Substitutions in an antibody against a helix-turn-helix regulator

The target is a helix-turn-helix transcriptional regulator from Sphingomonadales: MERFKPSRSPCPVGRASRILGDRWVLLILREAFLGATRFEEFLPNTGINRAALTSRLAALVEHGILERIPPEGRRAEYRLTEAGRALAPFMSEIRQWGDKWLLDPSPGSA

The starting antibody Fv is: VH: QITLKESGPTLVKPTQTLTLTCTFSGFSLDEVGVAISWIRQPPGKALEWLASIWWLLDNQYNPSLKSRLTVTKDTSKNQVVLTMTNMDPVDTATYYCARKDRRIIDYWGQGTLVTVSS VL: DIQMTQSPSSLSTSVGDRVTITCRASQDISDYLAWYQQKPGKAPKLLIYDADTLESGVASRFSGSGSGTDFTFTISSLQPEDVATYFCQQYFLLPATFGQGTKLEIK

Co-folded model of the target and the binder:
């Protein structure tokens, strides 16, 4: 029986999940696509605390999804890179799936 | 190069539905951080944000008016449509569409006055 | 919702004078504040964003300052063409909200 060799690199879904498999990252990316760039802009609509945001933004920059401009100092902007912008169809599909299957209808039927 | 123009009826009767079209050029909604926003200004009063529409994400609505507002788009025509139900004389205002880029409203249409009266 | 309060509501002054208009937010909005000029019968025009950044093509006599809750808009030397209503807008939180405006006139 021909055996599938163990890959020295994870599968593409596995590689992506190491970055995108965090609930906060998906919300941070949503805000970035809506035009958020400065640190404070990511806080209101995600509910993330400042420490968690700091670590996720750093990870997104490390993995080349966001770019910090300038790389150091205050008033930095986190902007989507080419790789980050390429996630647009994925974000659209997640939104559509959540809208169809996870929508909580009106708070009451009265 | 960037232009926006509102079109639609200028007179609406109470209880009717208002439909306004924004036709824009010089940019695309499929750009990161770009939206069309609808804003109105009643005579002599402050501007009031109504709604914003994005290409890939959920539309945003002013919570005080959400049950009455719908925005839709036709990207092939560079058009956005605002629908506002159950119009009342207090809704008499100049209605603007405007471009939002990275949270800042930077280009406005000329506006269209909509009068709600019997 | 974040309330934006402008002062004064109207102002009459002479060509060449320094004009100061203030805007106060009901909560900290950092520097997410824009200033607009609106002439009668015309659409608003963006002058300043991020509290202190002049929009491209806008005359250097216009400036803004402030952070947090208190913001100032200044015309260093009033010109006849500056007769308009000026208003601020916050874009920190939805719904976006606007000041009531300051009508500027020449004596």
């Amino acid at each position: 029986m021909e055996r599938f060799k163990p890959s020295r690199s994870p599968c593409p879904v596995g590689r992506a999940s190491r970055i995108l498999g965090d609930r906060w990252v998906l919300l941070i990316l949503r805000e970035a696509f809506l035009g958020a760039t400065r640190f404070e802009e990511f806080l209101p609509n995600t509910g993330i605390n400042r420490a968690a945001l700091t670590s996720r933004l750093a990870a997104l920059v490390e993995h080349g999804i966001l770019e910090r401009i300038p790389p150091e100092g205050r008033r930095a902007e986190y902007r989507l890179t080419e790789a980050g912008r390429a996630l647009a169809p994925f974000m659209s599909e997640i939104r559509q799936w959540g809208d169809k299957w996870l929508l909580d209808p009106s708070p009451g039927s009265a | 190069q960037i232009t926006l123009k509102e079109s639609g009826p200028t007179l609406v009767k109470p209880t009717q539905t208002l439909t306004l079209t924004c036709t824009f050029s010089g940019f695309s909604l499929d750009e990161v951080g770009v939206a069309i926003s609808w804003i109105r200004q009643p005579p002599g009063k402050a501007l009031e944000w109504l709604a914003s529409i994005w290409w890939l994400l959920d539309n945003q609505y002013n919570p005080s008016l959400k049950s009455r507002l719908t925005v839709t788009k036709d990207t092939s025509k560079n058009q956005v449509v605002l629908t506002m139900t159950n119009m009342d004389p207090v809704d008499t205002a100049t209605y603007y569409c405007a471009r939002k880029d990275r949270r800042i409203i930077d280009y406005w249409g000329q506006g269209t006055l909509v009068t709600v009266s019997s | 919702d974040i309330q934006m309060t402008q002062s004064p509501s109207s102002l009459s002054t002479s060509v060449g004078d320094r004009v100061t208009i203030t805007c106060r937010a009901s909560q900290d909005i950092s520097d997410y504040l824009a200033w607009y000029q609106q002439k009668p019968g015309k659409a608003p025009k963006l002058l300043i964003y991020d509290a202190d950044t002049l929009e491209s093509g806008v005359a250097s006599r216009f400036s803004g300052s402030g952070s947090g809750t208190d913001f100032t808009f200044t015309i260093s030397s009033l010109q006849p063409e500056d007769v308009a209503t000026y208003f601020c807008q916050q874009y920190f939180l939805l719904p976006a909200t606007f000041g009531q405006g300051t009508k500027l006139e020449i004596k």

The target's site has a nonpolar patch around Phe33, Leu34, Ala88 and Met91, along with charged residues including Arg38, Glu41, Arg75, Glu77 and Arg95. Antibody residues are marked heavy or light and numbered sequentially along each chain. Every structure here, and every gain, loss or tie, comes from computation rather than measurement. Each trial modifies the parent, the best design so far.

What happens with heavy Trp55 to Ser, Asp58 to Glu and Arg103 to Gly? The trial scores far below the parent. Originally, heavy Asp58 and Arg103 form salt bridges with target Arg95 and Glu41 respectively, while heavy Trp55 has no stable partner. Glycine cannot keep the arginine's bridge, but the variant has no reliable structure to establish a cause.

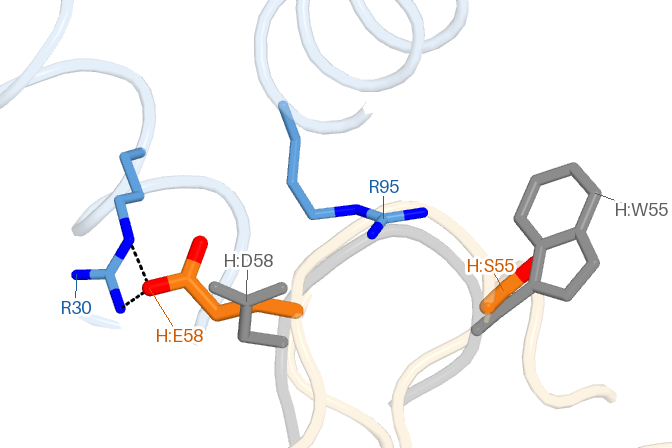
Heavy Asp58 to Glu and Trp55 to Ser, with old side chains gray, new ones orange, and target Arg30 and Arg95 blue. Each close-up shows one of several predicted models, with close polar atoms joined by dashes; the description keeps to bonds found in a majority of the models.

How do heavy Val32 to Tyr, heavy Asp58 to Thr and light Tyr32 to Asn fare? The calculation strongly disfavors them. Heavy Val32, in CDR-H1, nestles against target Phe33, Leu80 and Arg85, where tyrosine may be too bulky. That remains a guess, since the variant's placement is uncertain and the other substitutions also remove contacting side chains.

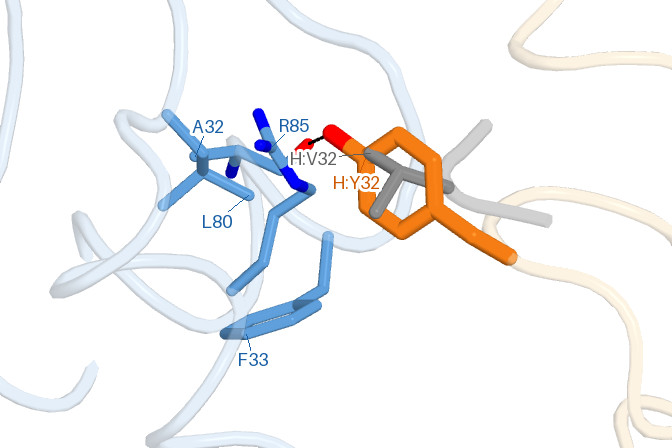
Heavy Val32 to Tyr beside target Phe33, Leu80 and Arg85.

What if three acids go, through heavy Asp58 to Gly, light Asp31 to Tyr and light Asp50 to Arg? Predicted binding hardly changes, and the parent stays. Salt bridges to target Arg95, Arg38 and Arg75 disappear. New ones may compensate: light Arg50 pairs with target Glu77, and heavy Lys66 with target Asp104.

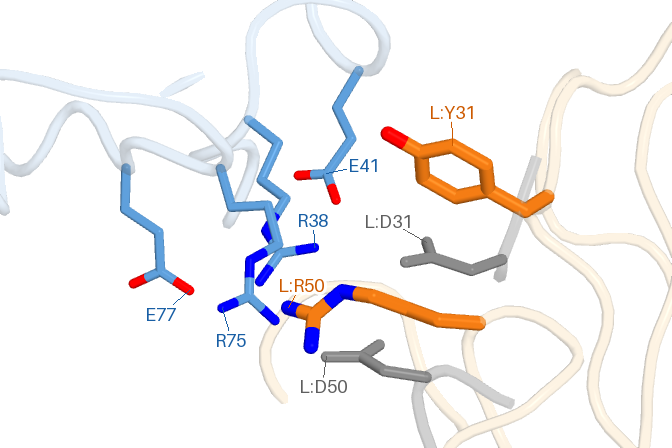
Light Asp50 to Arg and Asp31 to Tyr with target Arg38, Arg75 and Glu77.

How does CDR-H2 respond to heavy Leu56 to Gly, Leu57 to Phe and Asp58 to Asn? This is expected to hurt. In the parent, heavy Leu56 rests on target Ala88 and Ser92, and heavy Leu57 on target Arg30, Phe33 and Leu34. That packing may be disturbed, though the new complex cannot be modelled confidently.

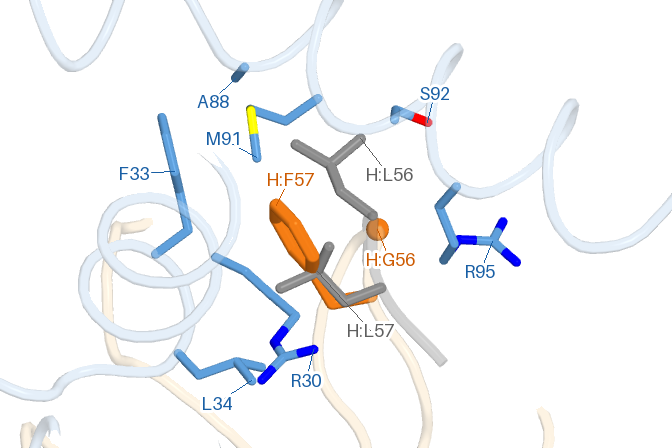
Heavy Leu57 to Phe and Leu56 to Gly near target Phe33, Leu34, Ala88 and Ser92.

What about heavy Trp54 to Tyr with light Tyr32 to Asn? They score level with the parent and are not kept. Heavy Tyr54 still touches target Leu34 and adds a hydrogen bond to its backbone, while the shorter light Asn32 gives up hydrogen bonds to target Arg38 and Glu41. Gains and losses may cancel.

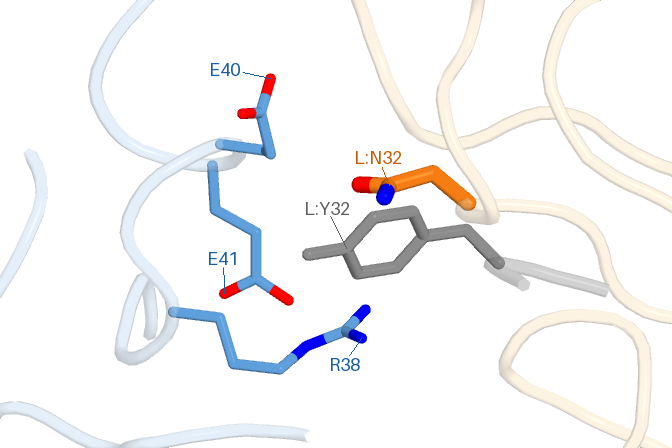
Light Tyr32 to Asn with target Arg38, Glu40 and Glu41.

Where do heavy Val32 to Ala and Arg103 to Lys lead? The calculation is indifferent, so the parent remains. Alanine keeps target Phe33 but lets go of Leu80 and Arg85. Lysine lies against target Ala36 and Glu41 without the former salt bridge, suggesting that these lost contacts are dispensable.

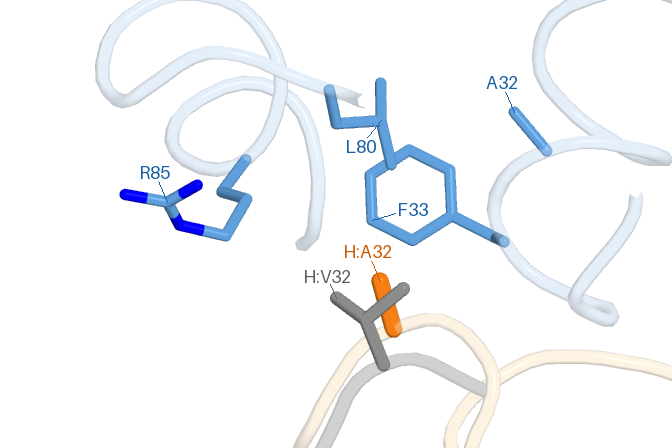
Heavy Val32 to Ala beside target Phe33, Leu80 and Arg85.

What follows from heavy Trp54 to Tyr, heavy Arg102 to Ala and light Asp50 to Ser? They are predicted to impair binding. They remove a positive charge near target Arg79, but also an acid that pairs with target Arg38. No dependable structure emerges to show which change matters.

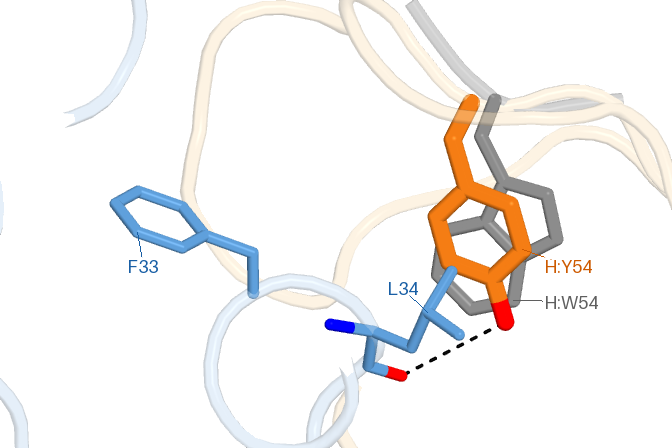
Heavy Trp54 to Tyr with target Phe33 and Leu34.

And heavy Leu56 to Val with light Tyr91 to Arg? This pair scores far above the parent and is carried forward. In CDR-L3, light Tyr91 has no lasting contact, whereas arginine forms a salt bridge with target Glu41, despite nearby target Arg38. Heavy Val56 touches target Phe33 and Ser92, where leucine touches Ala88 and Ser92, and heavy Trp55 now reaches target Ala88. Charge pairing, repacking or both could explain the gain.

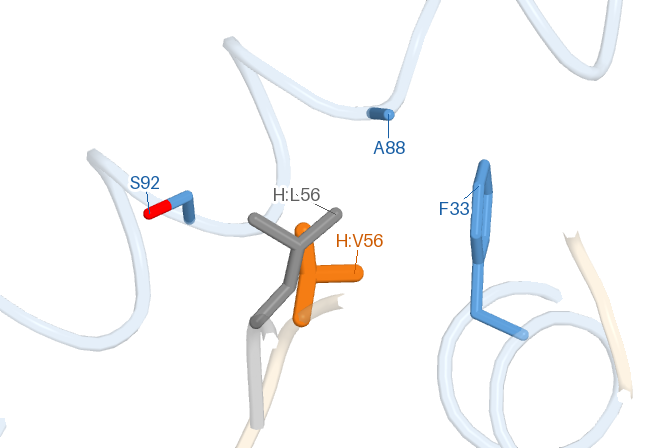
Heavy Leu56 to Val among target Phe33, Ala88 and Ser92.

What do heavy Val32 to Ala, heavy Leu57 to Met and light Tyr32 to Leu do? They are predicted to improve binding, and this design becomes the parent. Flexible methionine keeps target Arg30, Leu34 and Met91 and trades Arg95 for Phe33. Heavy Ala32 touches only target Phe33, whose backbone regains a hydrogen bond with heavy Gly33 lost in the previous trial. Light Leu32 still meets target Arg38 and Glu41. The fit around the nonpolar patch may be better, but no substitution is tested alone.

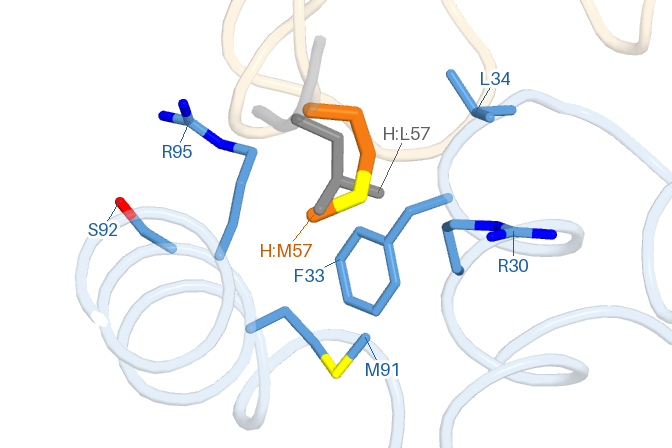
Heavy Leu57 to Met with target Arg30, Phe33, Leu34 and Met91.

How do light Leu32 to Phe and Arg91 to Lys compare? They roughly tie with the parent, which is retained. Lysine preserves the salt bridge to target Glu41, and phenylalanine adds contact with target Glu40. Either positive side chain seems to serve at light position 91.

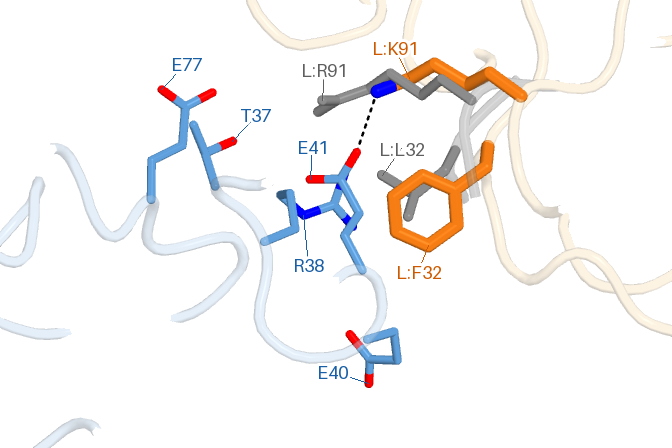
Light Leu32 to Phe and Arg91 to Lys near target Arg38, Glu40 and Glu41.

What of light Leu32 to Trp and Phe92 to His? Little change is expected, and neither is adopted. Tryptophan picks up target Glu40, while histidine loses phenylalanine's contacts with target Glu40 and Pro44. Light position 32 appears tolerant of size.

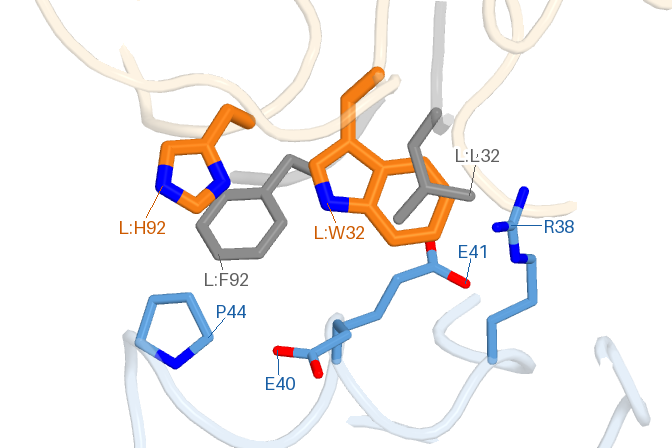
Light Leu32 to Trp and Phe92 to His with target Arg38, Glu40 and Pro44.

What comes of heavy Ala32 to Trp, Trp54 to Thr and Met57 to Glu? They are expected to hurt greatly. Threonine keeps target Leu34, and the new tryptophan reaches target Thr37, Arg79, Leu80 and Arg85 but leaves Phe33. Glutamate loses methionine's packing, and heavy Gly33 its backbone hydrogen bond. Bulk in CDR-H1 and charge at the nonpolar patch are both plausible causes.

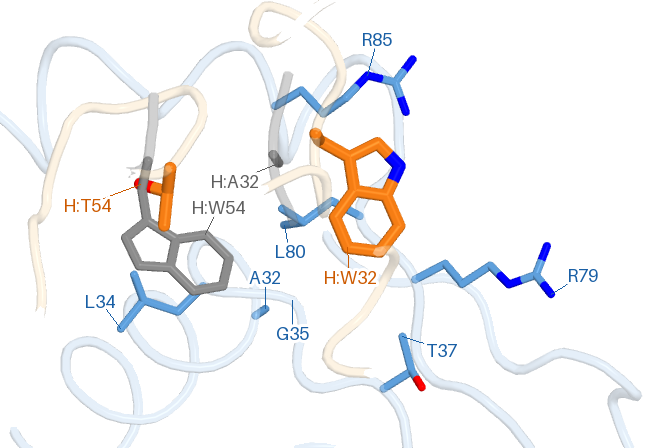
Heavy Ala32 to Trp and Trp54 to Thr with target Leu34, Arg79, Leu80 and Arg85.

Which way do heavy Gly33 to Ile and Trp55 to Leu move the design? It scores below the parent. Isoleucine contacts target Phe33 and Leu80 but loses glycine's backbone hydrogen bond. Leucine gives up tryptophan's hold on target Phe33 and Ala88. The added packing apparently fails to cover these losses.

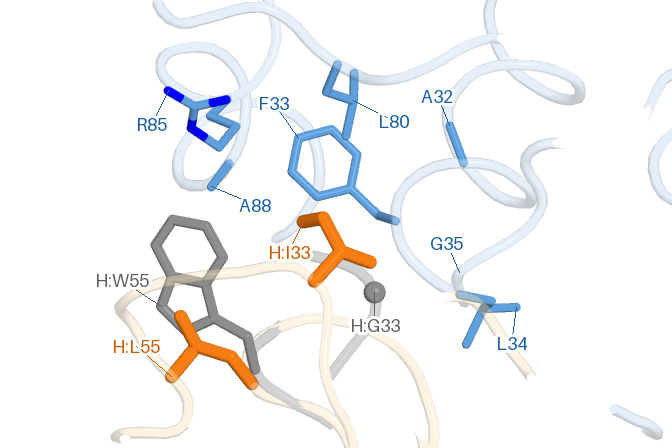
Heavy Gly33 to Ile and Trp55 to Leu near target Phe33, Leu80 and Ala88.

How about heavy Glu31 to Thr, heavy Trp55 to Ala and light Arg91 to Tyr? The calculation disfavors them. Threonine loses the salt bridge to target Arg85, alanine loses the packing against target Phe33 and Ala88, and tyrosine only grazes target Glu41, arginine's partner. Any of these could contribute.

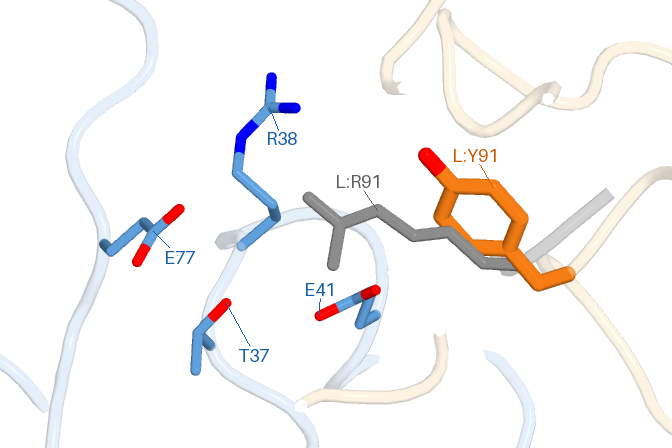
Light Arg91 to Tyr with target Arg38, Glu41 and Glu77.

What is the effect of heavy Arg103 to Tyr and light Asp52 to Thr? They are predicted to impair binding severely. Heavy Arg103, in CDR-H3, now forms a salt bridge with target Glu31 and a hydrogen bond to the backbone of target Leu34. Tyrosine offers a hydrogen bond to that glutamate and some packing instead. Light Thr52 loses the bridge to target Arg75, so lost charge pairing on either chain may be responsible.

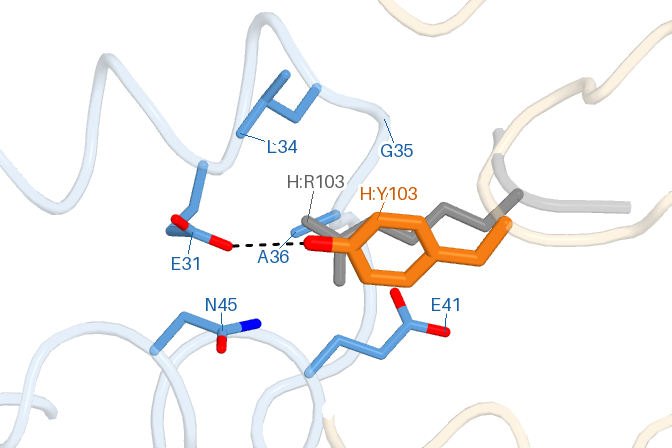
Heavy Arg103 to Tyr among target Glu31, Leu34, Ala36 and Glu41.

What results from heavy Arg102 to Ser, light Asp31 to Glu and light Leu93 to Asn? The combination is expected to hurt. The light substitutions preserve contacts with target Arg38, Arg75 and Pro44. Serine hydrogen-bonds to target Arg79 but forfeits arginine's bridge to target Glu77, and heavy Gly33 loses its backbone bond. The heavy chain losses seem the likelier cause.

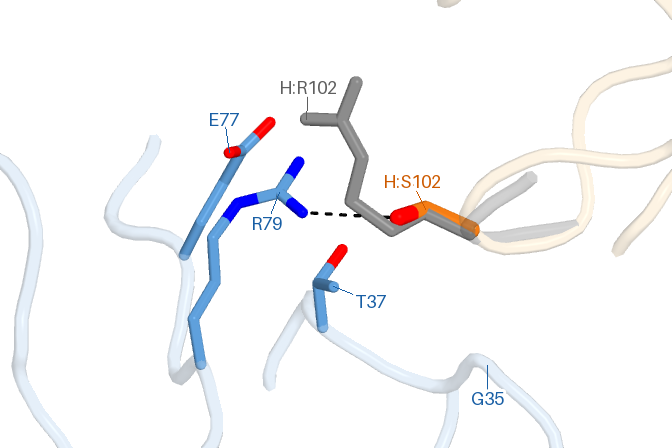
Heavy Arg102 to Ser with target Thr37, Glu77 and Arg79.

The best design carries heavy Val32 to Ala, Leu56 to Val and Leu57 to Met, with light Tyr32 to Leu and Tyr91 to Arg. Its interface is confidently predicted, and it scores far above the start: VH: QITLKESGPTLVKPTQTLTLTCTFSGFSLDEAGVAISWIRQPPGKALEWLASIWWVMDNQYNPSLKSRLTVTKDTSKNQVVLTMTNMDPVDTATYYCARKDRRIIDYWGQGTLVTVSS VL: DIQMTQSPSSLSTSVGDRVTITCRASQDISDLLAWYQQKPGKAPKLLIYDADTLESGVASRFSGSGSGTDFTFTISSLQPEDVATYFCQQRFLLPATFGQGTKLEIK

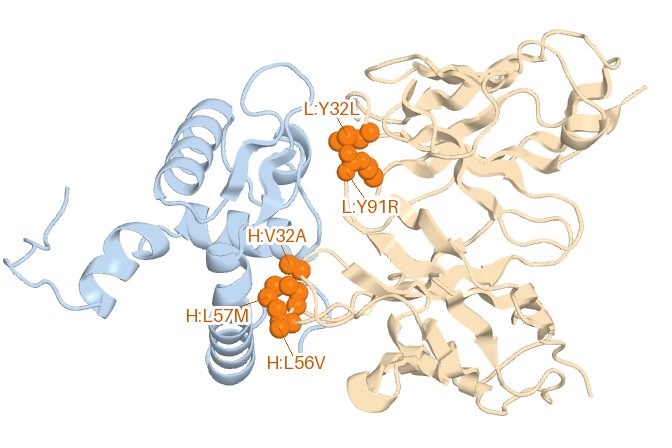
The final complex, with the target pale blue, the antibody pale orange and substituted side chains as orange spheres.

What, then, does this target want? The predictions favor nonpolar cover for target Phe33, Leu34, Ala88 and Met91, supplied by heavy Trp54, Trp55, Val56 and Met57. They favor a small side chain at heavy position 32, with heavy Gly33 bonding backbone to backbone. Around this patch they favor complementary charges: arginine or lysine at light position 91 for target Glu41, heavy Arg102 and Arg103 for target Glu77 and Glu31, and acids at heavy position 31 and light position 52 for target Arg85 and Arg75. Light position 32 accepts varied side chains.

The calculations argue against bulk at heavy positions 32 and 33, shrinking heavy Trp55, an acid at heavy position 57, and neutralizing the CDR-H3 arginines at heavy positions 102 and 103. Because every trial combines substitutions, each of these preferences remains an inference.